User: The site I'm looking at on a beta-glucanase from Gammaproteobacteria is a strand crowded with tryptophan and phenylalanine, edged by a loop with a lysine and another with an aspartate. A binder has to cover greasy aromatic rings and still satisfy charges and exposed backbone. Here are the sequences.
Target, beta-glucanase (possibly one domain of it): MNKILTFFATALLAIGCSSTLSPQAPATQAPAVLDYGDHTSQTLTTNAWKALIAGNYEHAIKYTEKCAELYEDRARAMQASLKAKAHIDKVHDYWALNDVGTSYFIKGEALTKLGKKNEAVAAYKVVRDELFYAQAWDPKGWFWSPADAAYPKINALSGDF
Starting binder, a 68-residue minibinder: MPRWLAALSPDERLFQLEAGRRELEAGGPLPDFSEPPFGLPPEPYPEVTAEEFYAIVEEAKREYEESQ

Here is the predicted structure of the unmutated complex.
């Protein structure tokens, strides 16, 4: 229960913040070690959204890759157990599927921004084709399907539908 | 009802409205029909009262049951 509510609110609010990026200060500092927090799929996906919105696309990718590293096997088991998107009473039971699917979508977004079109298509195709029962909460009051959102993204990058 | 919601299947429409109802009952905001799910453009739609929202939920339940 708490996993999806927390993820939904944080992820979508972070998207709204991306429009406020400031001019970059000199980047002479050593690369920071990325903070993965408590390593939960919720924290990793939330941090991926925040990084994406802030224009830190390499960090967004690292967060999504850590999420997949830790949780993709569970996400795939959850996907395989379903014959349709989970009912509203059960949607939160599929937390790994939901968060890993969302992470692949974010990775596609970040790779697109970096101009890595083939890699972006590959990331979007994982959620479109393999994790297509993932469901993410939008705090505006609705769920959305990362797989359904990936279709137009793939089409725009590759000319496929 | 807005076009984006009307375009959903009866079971998907009920899913979304039940999600919004549960958020409202947990103390969250009334869902904004003019701001559709991520990936869809905004769609002008009048503000809906809670009473109107509950009526829409009940209609969606009825439509779902009839589609079974």
């Amino acid at each position: 229960m708490n996993k999806i509510l927390t993820f939904f609110a944080t992820a979508l609010l972070a998207i709204g913040c991306s429009s406020t990026l400031s001019p970059q200060a000199p980047a002479t500092q050593a690369p920071a070690v990325l903070d993965y927090g408590d390593h939960t799929s919720q924290t990793l996906t939330t941090n991926a959204w925040k990084a994406l919105i802030a224009g830190n696309y390499e960090h967004a990718i690292k967060y999504t890759e850590k999420c997949a590293e830790l949780y993709e096997d569970r996400a795939r088991a959850m996907q395989a157990s379903l014959k349709a998107k989970a009912h509203i009473d059960k949607v939160h039971d599929y937390w790994a599927l939901n968060d890993v699917g969302t992470s692949y979508f974010i990775k596609g977004e970040a790779l697109t921004k970096l101009g890595k079109k083939n890699e972006a298509v590959a990331a979007y195709k994982v959620v479109r084709d393999e994790l297509f029962y993932a469901q993410a909460w939008d705090p505006k009051g609705w769920f959305w399907s990362p797989a359904d959102a990936a279709y137009p993204k793939i089409n725009a990058l590759s000319g496929d539908f | 009802m807005p076009r984006w919601l009307a375009a959903l299947s009866p079971d998907e429409r009920l899913f979304q409205l039940e999600a919004g109802r549960r958020e409202l009952e947990a103390g969250g905001p009334l869902p904004d029909f003019s701001e559709p799910p991520f990936g869809l453009p905004p769609e002008p739609y009048p503000e809906v009262t809670a009473e109107e929202f509950y009526a829409i939920v009940e209609e969606a339940k009825r439509e779902y049951e009839e589609s079974q």
What does the starting design place there?

Model: Helix 2 of the binder lays Phe15, Gln16, Ala19, Arg22 and Glu23 against the target's His87 to Asp89 loop and its Trp137 to Phe143 stretch. A binder loop, Pro31 to Phe38, runs along Trp142, Lys140 and Trp144. All of this, outcomes included, is computed rather than measured, so experiments may show different effects on binding.

User: Take L17I + A19G in helix 2. Leu17 has no steady target contact, while Ala19 packs on the target's Trp137 and Phe143. What happens?

Model: This mutant is a better predicted binder, and both replacements are carried forward. Ile17 now rests on Trp142, Gly19 keeps only slight contacts, and the binder's Asp32 gains contact with Lys140. That pairing of opposite charges may help, though the two replacements can't be separated.

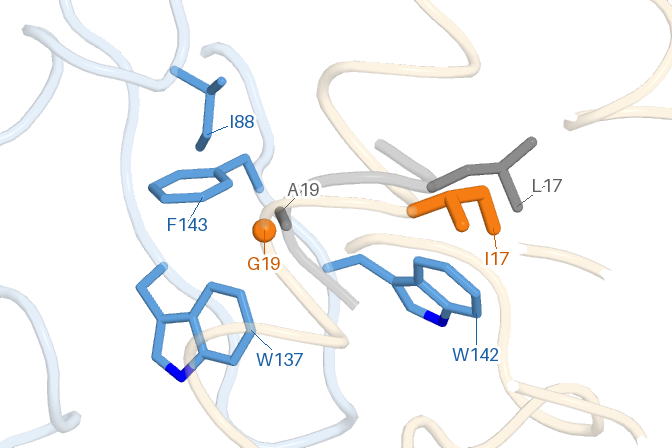
L17I + A19G, with the old side chains in gray, the new ones in orange and the target's Ile88, Trp137, Trp142 and Phe143 in blue. The close-ups each come from a single predicted structure, whose polar contacts are dashed; only those that persist from model to model count as bonds in the text.

User: Next, G20L + R22K, also in helix 2. Gly20 only grazes the target's Trp137 and Gly141; Arg22 packs on Ile88 and forms a salt bridge with Asp89.

Model: Predicted binding is greatly reduced, so the running best stays. The model gives no reliable placement for this mutant, and its contacts can't be read. Lysine keeps the positive charge, so leucine's bulk at position 20 is one possible cause.

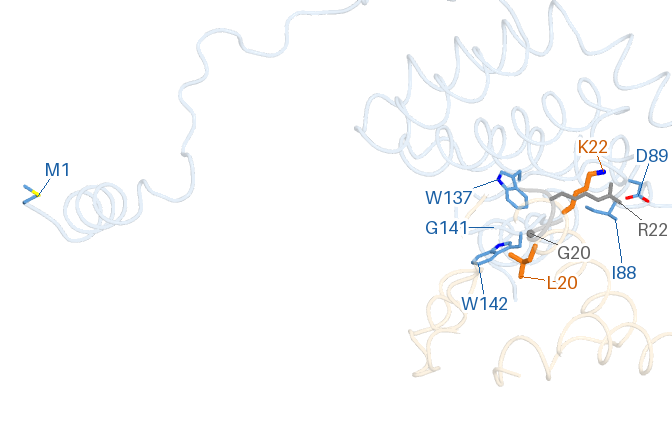
G20L + R22K, with the target's Ile88, Asp89, Trp137, Gly141 and Trp142.

User: What about E23N + F33L? Glu23 packs on the target's Trp137 from helix 2, and Phe33 covers Trp142 from the loop.

Model: The mutant is far less likely to bind, by the model, and is dropped. Again no dependable pose comes back. Losing an aromatic ring over Trp142 could matter, but the pair doesn't show which replacement is to blame.

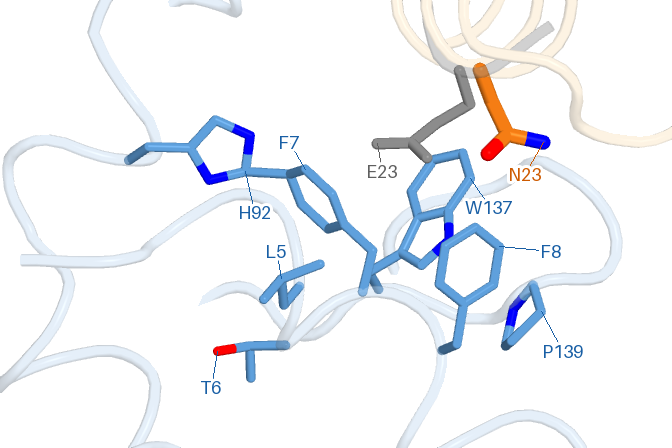
E23N, with the target's His92, Trp137 and Pro139 among the residues drawn.

User: Now the loop: D32W + E35L. Asp32 touches the target's Lys140 and bonds through its backbone to Lys140 and Trp142. Glu35 packs on Lys140, and its backbone also hydrogen-bonds to Trp142.

Model: It is a much poorer predicted binder, and the running best is unchanged. The pose is too uncertain to interpret. Both replacements remove a negative charge near Lys140, a plausible reason for the loss.

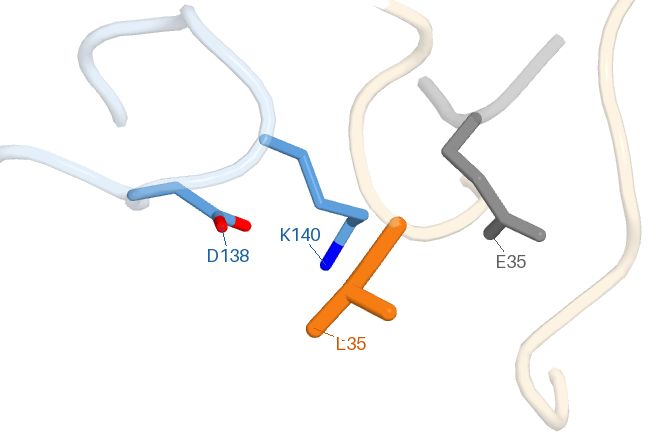
E35L, the mutant laid onto the earlier design's pose, with the target's Asp138 and Lys140.

User: Try E35T + F38M, then. Glu35 is as before; Phe38, further along the loop, packs on the target's Phe105 and Trp144.

Model: Predicted binding is improved, and both replacements join the running best. Thr35 keeps the Lys140 contact and the backbone hydrogen bond to Trp142. Met38 still touches Phe105 and Trp144 and adds Trp49, perhaps because its flexible, greasy chain suits a cluster of aromatic rings.

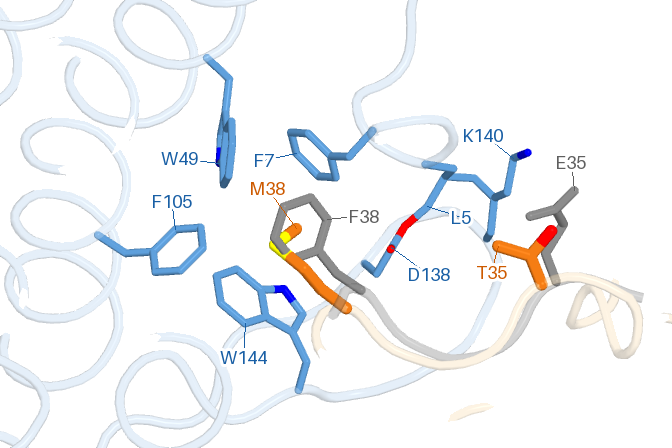
E35T + F38M, with the target's Trp49, Phe105, Asp138, Lys140 and Trp144 among the residues drawn.

User: And I17L + M38P? Ile17 rests on the target's Trp142, and Met38 on Trp49, Phe105 and Trp144.

Model: By the model this mutant is much less likely to bind, and neither replacement is kept. Leu17 makes only slight contact with Trp142. Pro38 holds Trp144 and meets Asp138 but loses Trp49 and Phe105. The binder's Leu5 picks up Trp142, which doesn't make up for it. The shorter proline side chain probably covers less of the aromatic cluster.

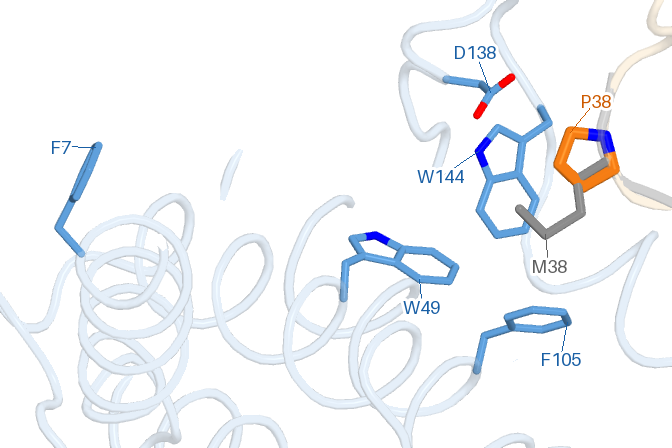
M38P, with the target's Trp49, Phe105, Asp138 and Trp144.

User: Suppose M38P is paired with E23Y instead. Glu23 sits on the target's Trp137.

Model: Predicted binding again falls sharply, and the running best stands. Tyr23 keeps Trp137 and adds Pro139, but Pro38 has the same losses as before, and Ile17 lets go of Trp142 while the binder's Leu5 takes it up. M38P is common to both failures, which makes it the likelier culprit, though it is never tried alone.

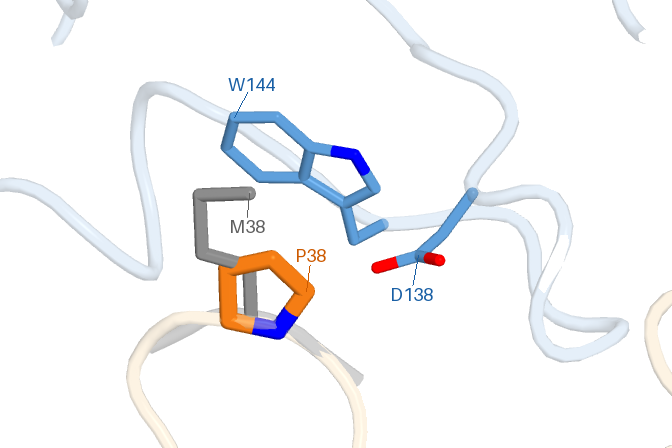
M38P, the old binder laid onto the new pose, with the target's Asp138 and Trp144.

User: How about somewhere quieter: P29I + Y64F? Pro29, in the loop, only brushes the target's Pro139, and Tyr64, in helix 3, has no steady target contact.

Model: The mutant is a poorer predicted binder, by a plain margin rather than a huge one, and is set aside. Ile29 still just brushes Pro139, and Phe64 touches nothing steadily. The contacts don't explain the drop.

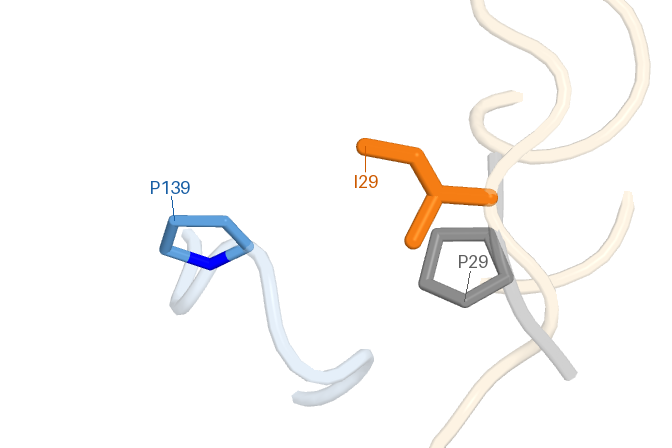
P29I, with the target's Pro139.

User: Consider P31K + F33L. Pro31 packs on the target's Gly141 and Trp142, and Phe33 on Trp142.

Model: Predicted binding is much reduced, so the running best keeps Pro31 and Phe33. Yet Lys31 gains Trp137 and side-chain hydrogen bonds to the backbone of Asp138, Pro139 and Gly141, Leu33 stays on Trp142, and the binder's Glu23 reaches Pro139. Meanwhile Thr35 loses Lys140 and Met38 loses Trp49. The new bonds may simply cost too much elsewhere in the loop.

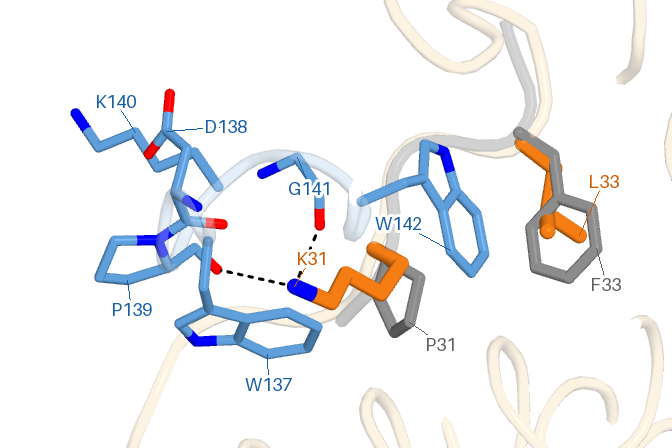
P31K + F33L, with the target's Trp137, Asp138, Pro139, Lys140, Gly141 and Trp142.

User: A single replacement now: G20S. Gly20 barely meets the target's Trp137 and Gly141.

Model: G20S is a better predicted binder and becomes the running best. The side chain of Ser20 hydrogen-bonds to the backbone of Gly141. A small polar group here probably adds a contact that glycine, with no side chain, can't make.

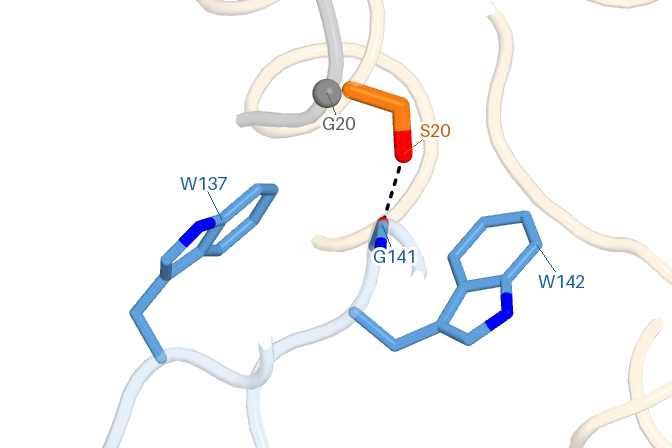
G20S, with the target's Trp137, Gly141 and Trp142.

User: Does Q16F + S20T build on that? Gln16 packs on the target's Trp142 and Phe143, and its side chain hydrogen-bonds to the backbone of Phe143. Ser20 bonds to Gly141.

Model: The model rates this mutant far less likely to bind, and Gln16 and Ser20 remain. It offers no pose worth reading. Phenylalanine can't replace glutamine's side-chain hydrogen bond, which may be the reason, but the threonine isn't cleared either.

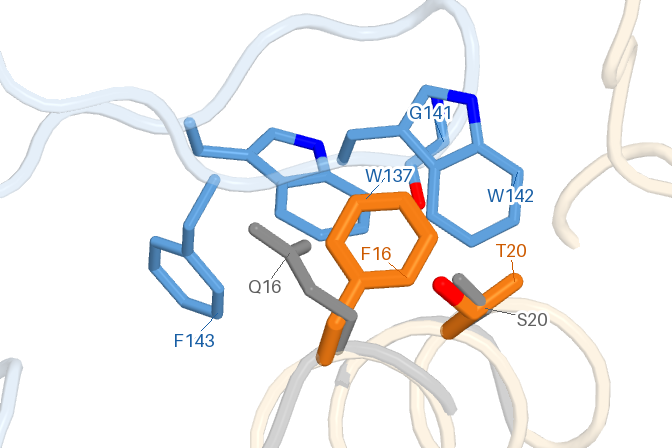
Q16F + S20T, the mutant laid onto the earlier design's pose, with the target's Trp137, Gly141, Trp142 and Phe143.

User: F15W + P31S, then. Phe15 packs on the target's His87, Ile88, Val91, Gln135 and Phe143; Pro31 on Gly141 and Trp142.

Model: A much poorer predicted binder, so nothing carries over. With no trustworthy pose, the cause stays open. Tryptophan may be too large for a spot that phenylalanine already fills.

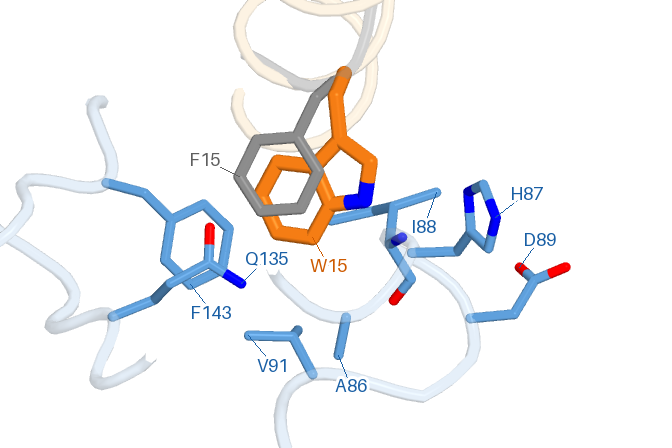
F15W, the mutant laid onto the earlier design's pose, with the target's His87, Ile88, Val91, Gln135 and Phe143 among the residues drawn.

User: What does T35I do by itself? Thr35 packs on the target's Lys140, and its backbone hydrogen-bonds to Trp142.

Model: Predicted binding drops steeply, and Thr35 stays. Ile35 keeps both of those contacts, but the binder's Asp32 loses Lys140. The likely reason is polarity: isoleucine is close to threonine in size but puts a purely greasy side chain beside a charged lysine.

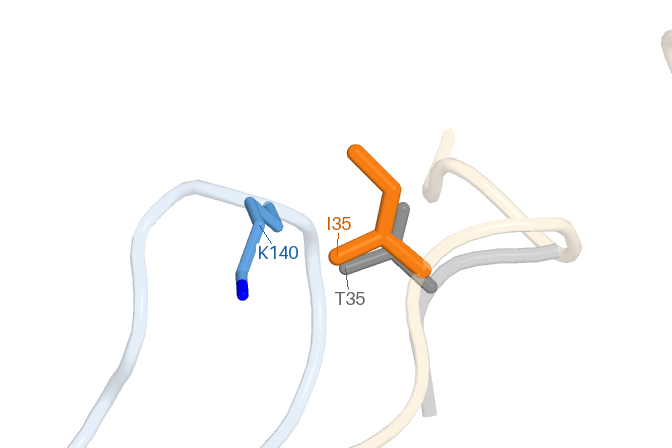
T35I, with the target's Lys140.

User: Could F15S + G19L shift the greasy contact along the helix? Phe15 has the broad contacts just described, and Gly19 only grazes the target's Ile88, Trp137 and Phe143.

Model: This mutant is much less likely to bind, by the model, and the running best holds. Ser15 touches nothing steadily. Leu19 takes up Ile88, Val91 and Phe143, Ser20 meets Trp142, and Glu23 meets Phe143. Leucine apparently doesn't make up for the lost aromatic ring.

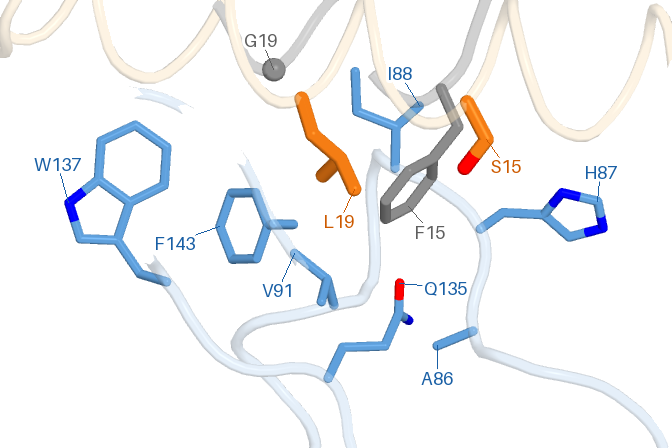
F15S + G19L, with the target's His87, Ile88, Val91, Gln135, Trp137 and Phe143 among the residues drawn.

User: And I17V + R22S? Ile17 packs on the target's Trp142; Arg22 packs on Ile88 and pairs with Asp89.

Model: Predicted binding is far weaker, and both original residues are kept. The pose is unreliable, but serine has no charge to offer Asp89, a probable part of the loss.

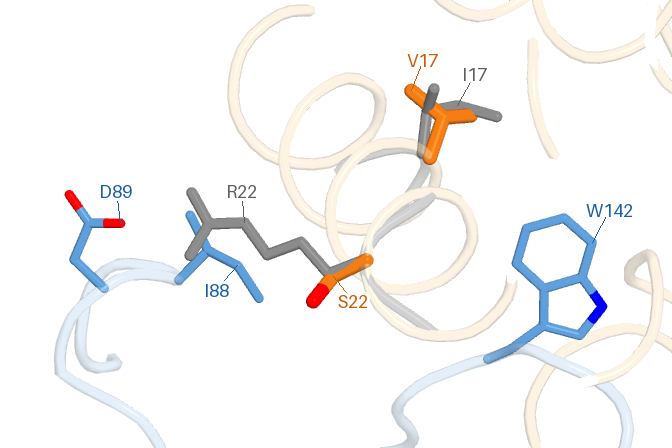
I17V + R22S, the mutant laid onto the earlier design's pose, with the target's Ile88, Asp89 and Trp142.

User: Now S20A + E23A. Ser20 hydrogen-bonds to the backbone of the target's Gly141, and Glu23 packs on Trp137.

Model: The mutant is a better predicted binder, and both replacements are carried forward. Ala20 gives up the hydrogen bond but packs on Trp142, and Ala23 still packs on Trp137. Shedding a charge that had no listed partner beside that ring may help, though the pair hides each share.

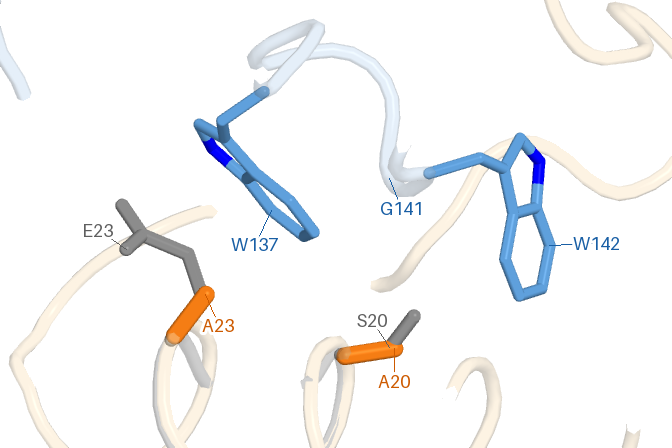
S20A + E23A, the old binder laid onto the new pose, with the target's Trp137, Gly141 and Trp142.

User: Where does that leave the design?

Model: That mutant is the overall best, and it is a far better predicted binder than the start. It carries L17I, A19G, G20A, E23A, E35T and F38M.
Final binder: MPRWLAALSPDERLFQIEGARRALEAGGPLPDFSTPPMGLPPEPYPEVTAEEFYAIVEEAKREYEESQ

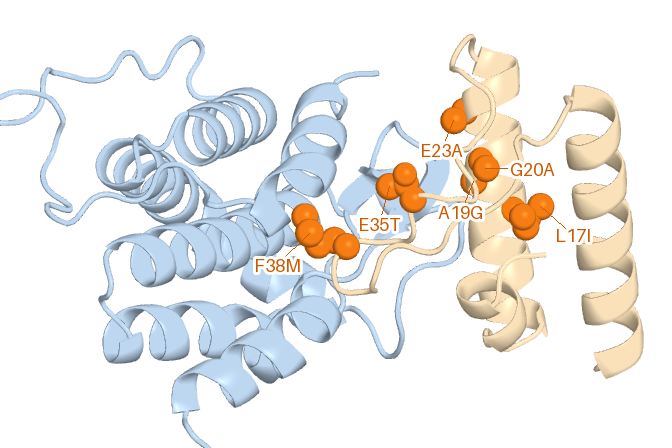
The whole final complex, target in pale blue and binder in pale orange, with the side chains that differ from the start as orange spheres.

User: So what does this target want from a binder?

Model: The predictions favor an aromatic Phe15 over His87, Ile88, Val91, Gln135 and Phe143, Gln16 to hydrogen-bond to the backbone of Phe143, and Arg22 to pair with Asp89. Every mutant that changes one of these does much worse, though always with a second replacement alongside.

Where the helix passes Trp137, Gly141 and Trp142, they favor small residues: glycine at 19, serine or alanine at 20, alanine at 23. Leucine at 19 or 20 appears only in failures. Ile17 on Trp142 also looks worth keeping.

In the loop, they favor Pro31 and Phe33 against Trp142, Asp32 near Lys140, and a flexible, greasy Met38 among Trp49, Phe105 and Trp144; proline at 38 is best avoided. Position 35 wants a polar side chain beside Lys140, and T35I, tested alone, is the clearest warning against a greasy one. Extra contacts are no guarantee either: P31K + F33L gains hydrogen bonds and still fares much worse.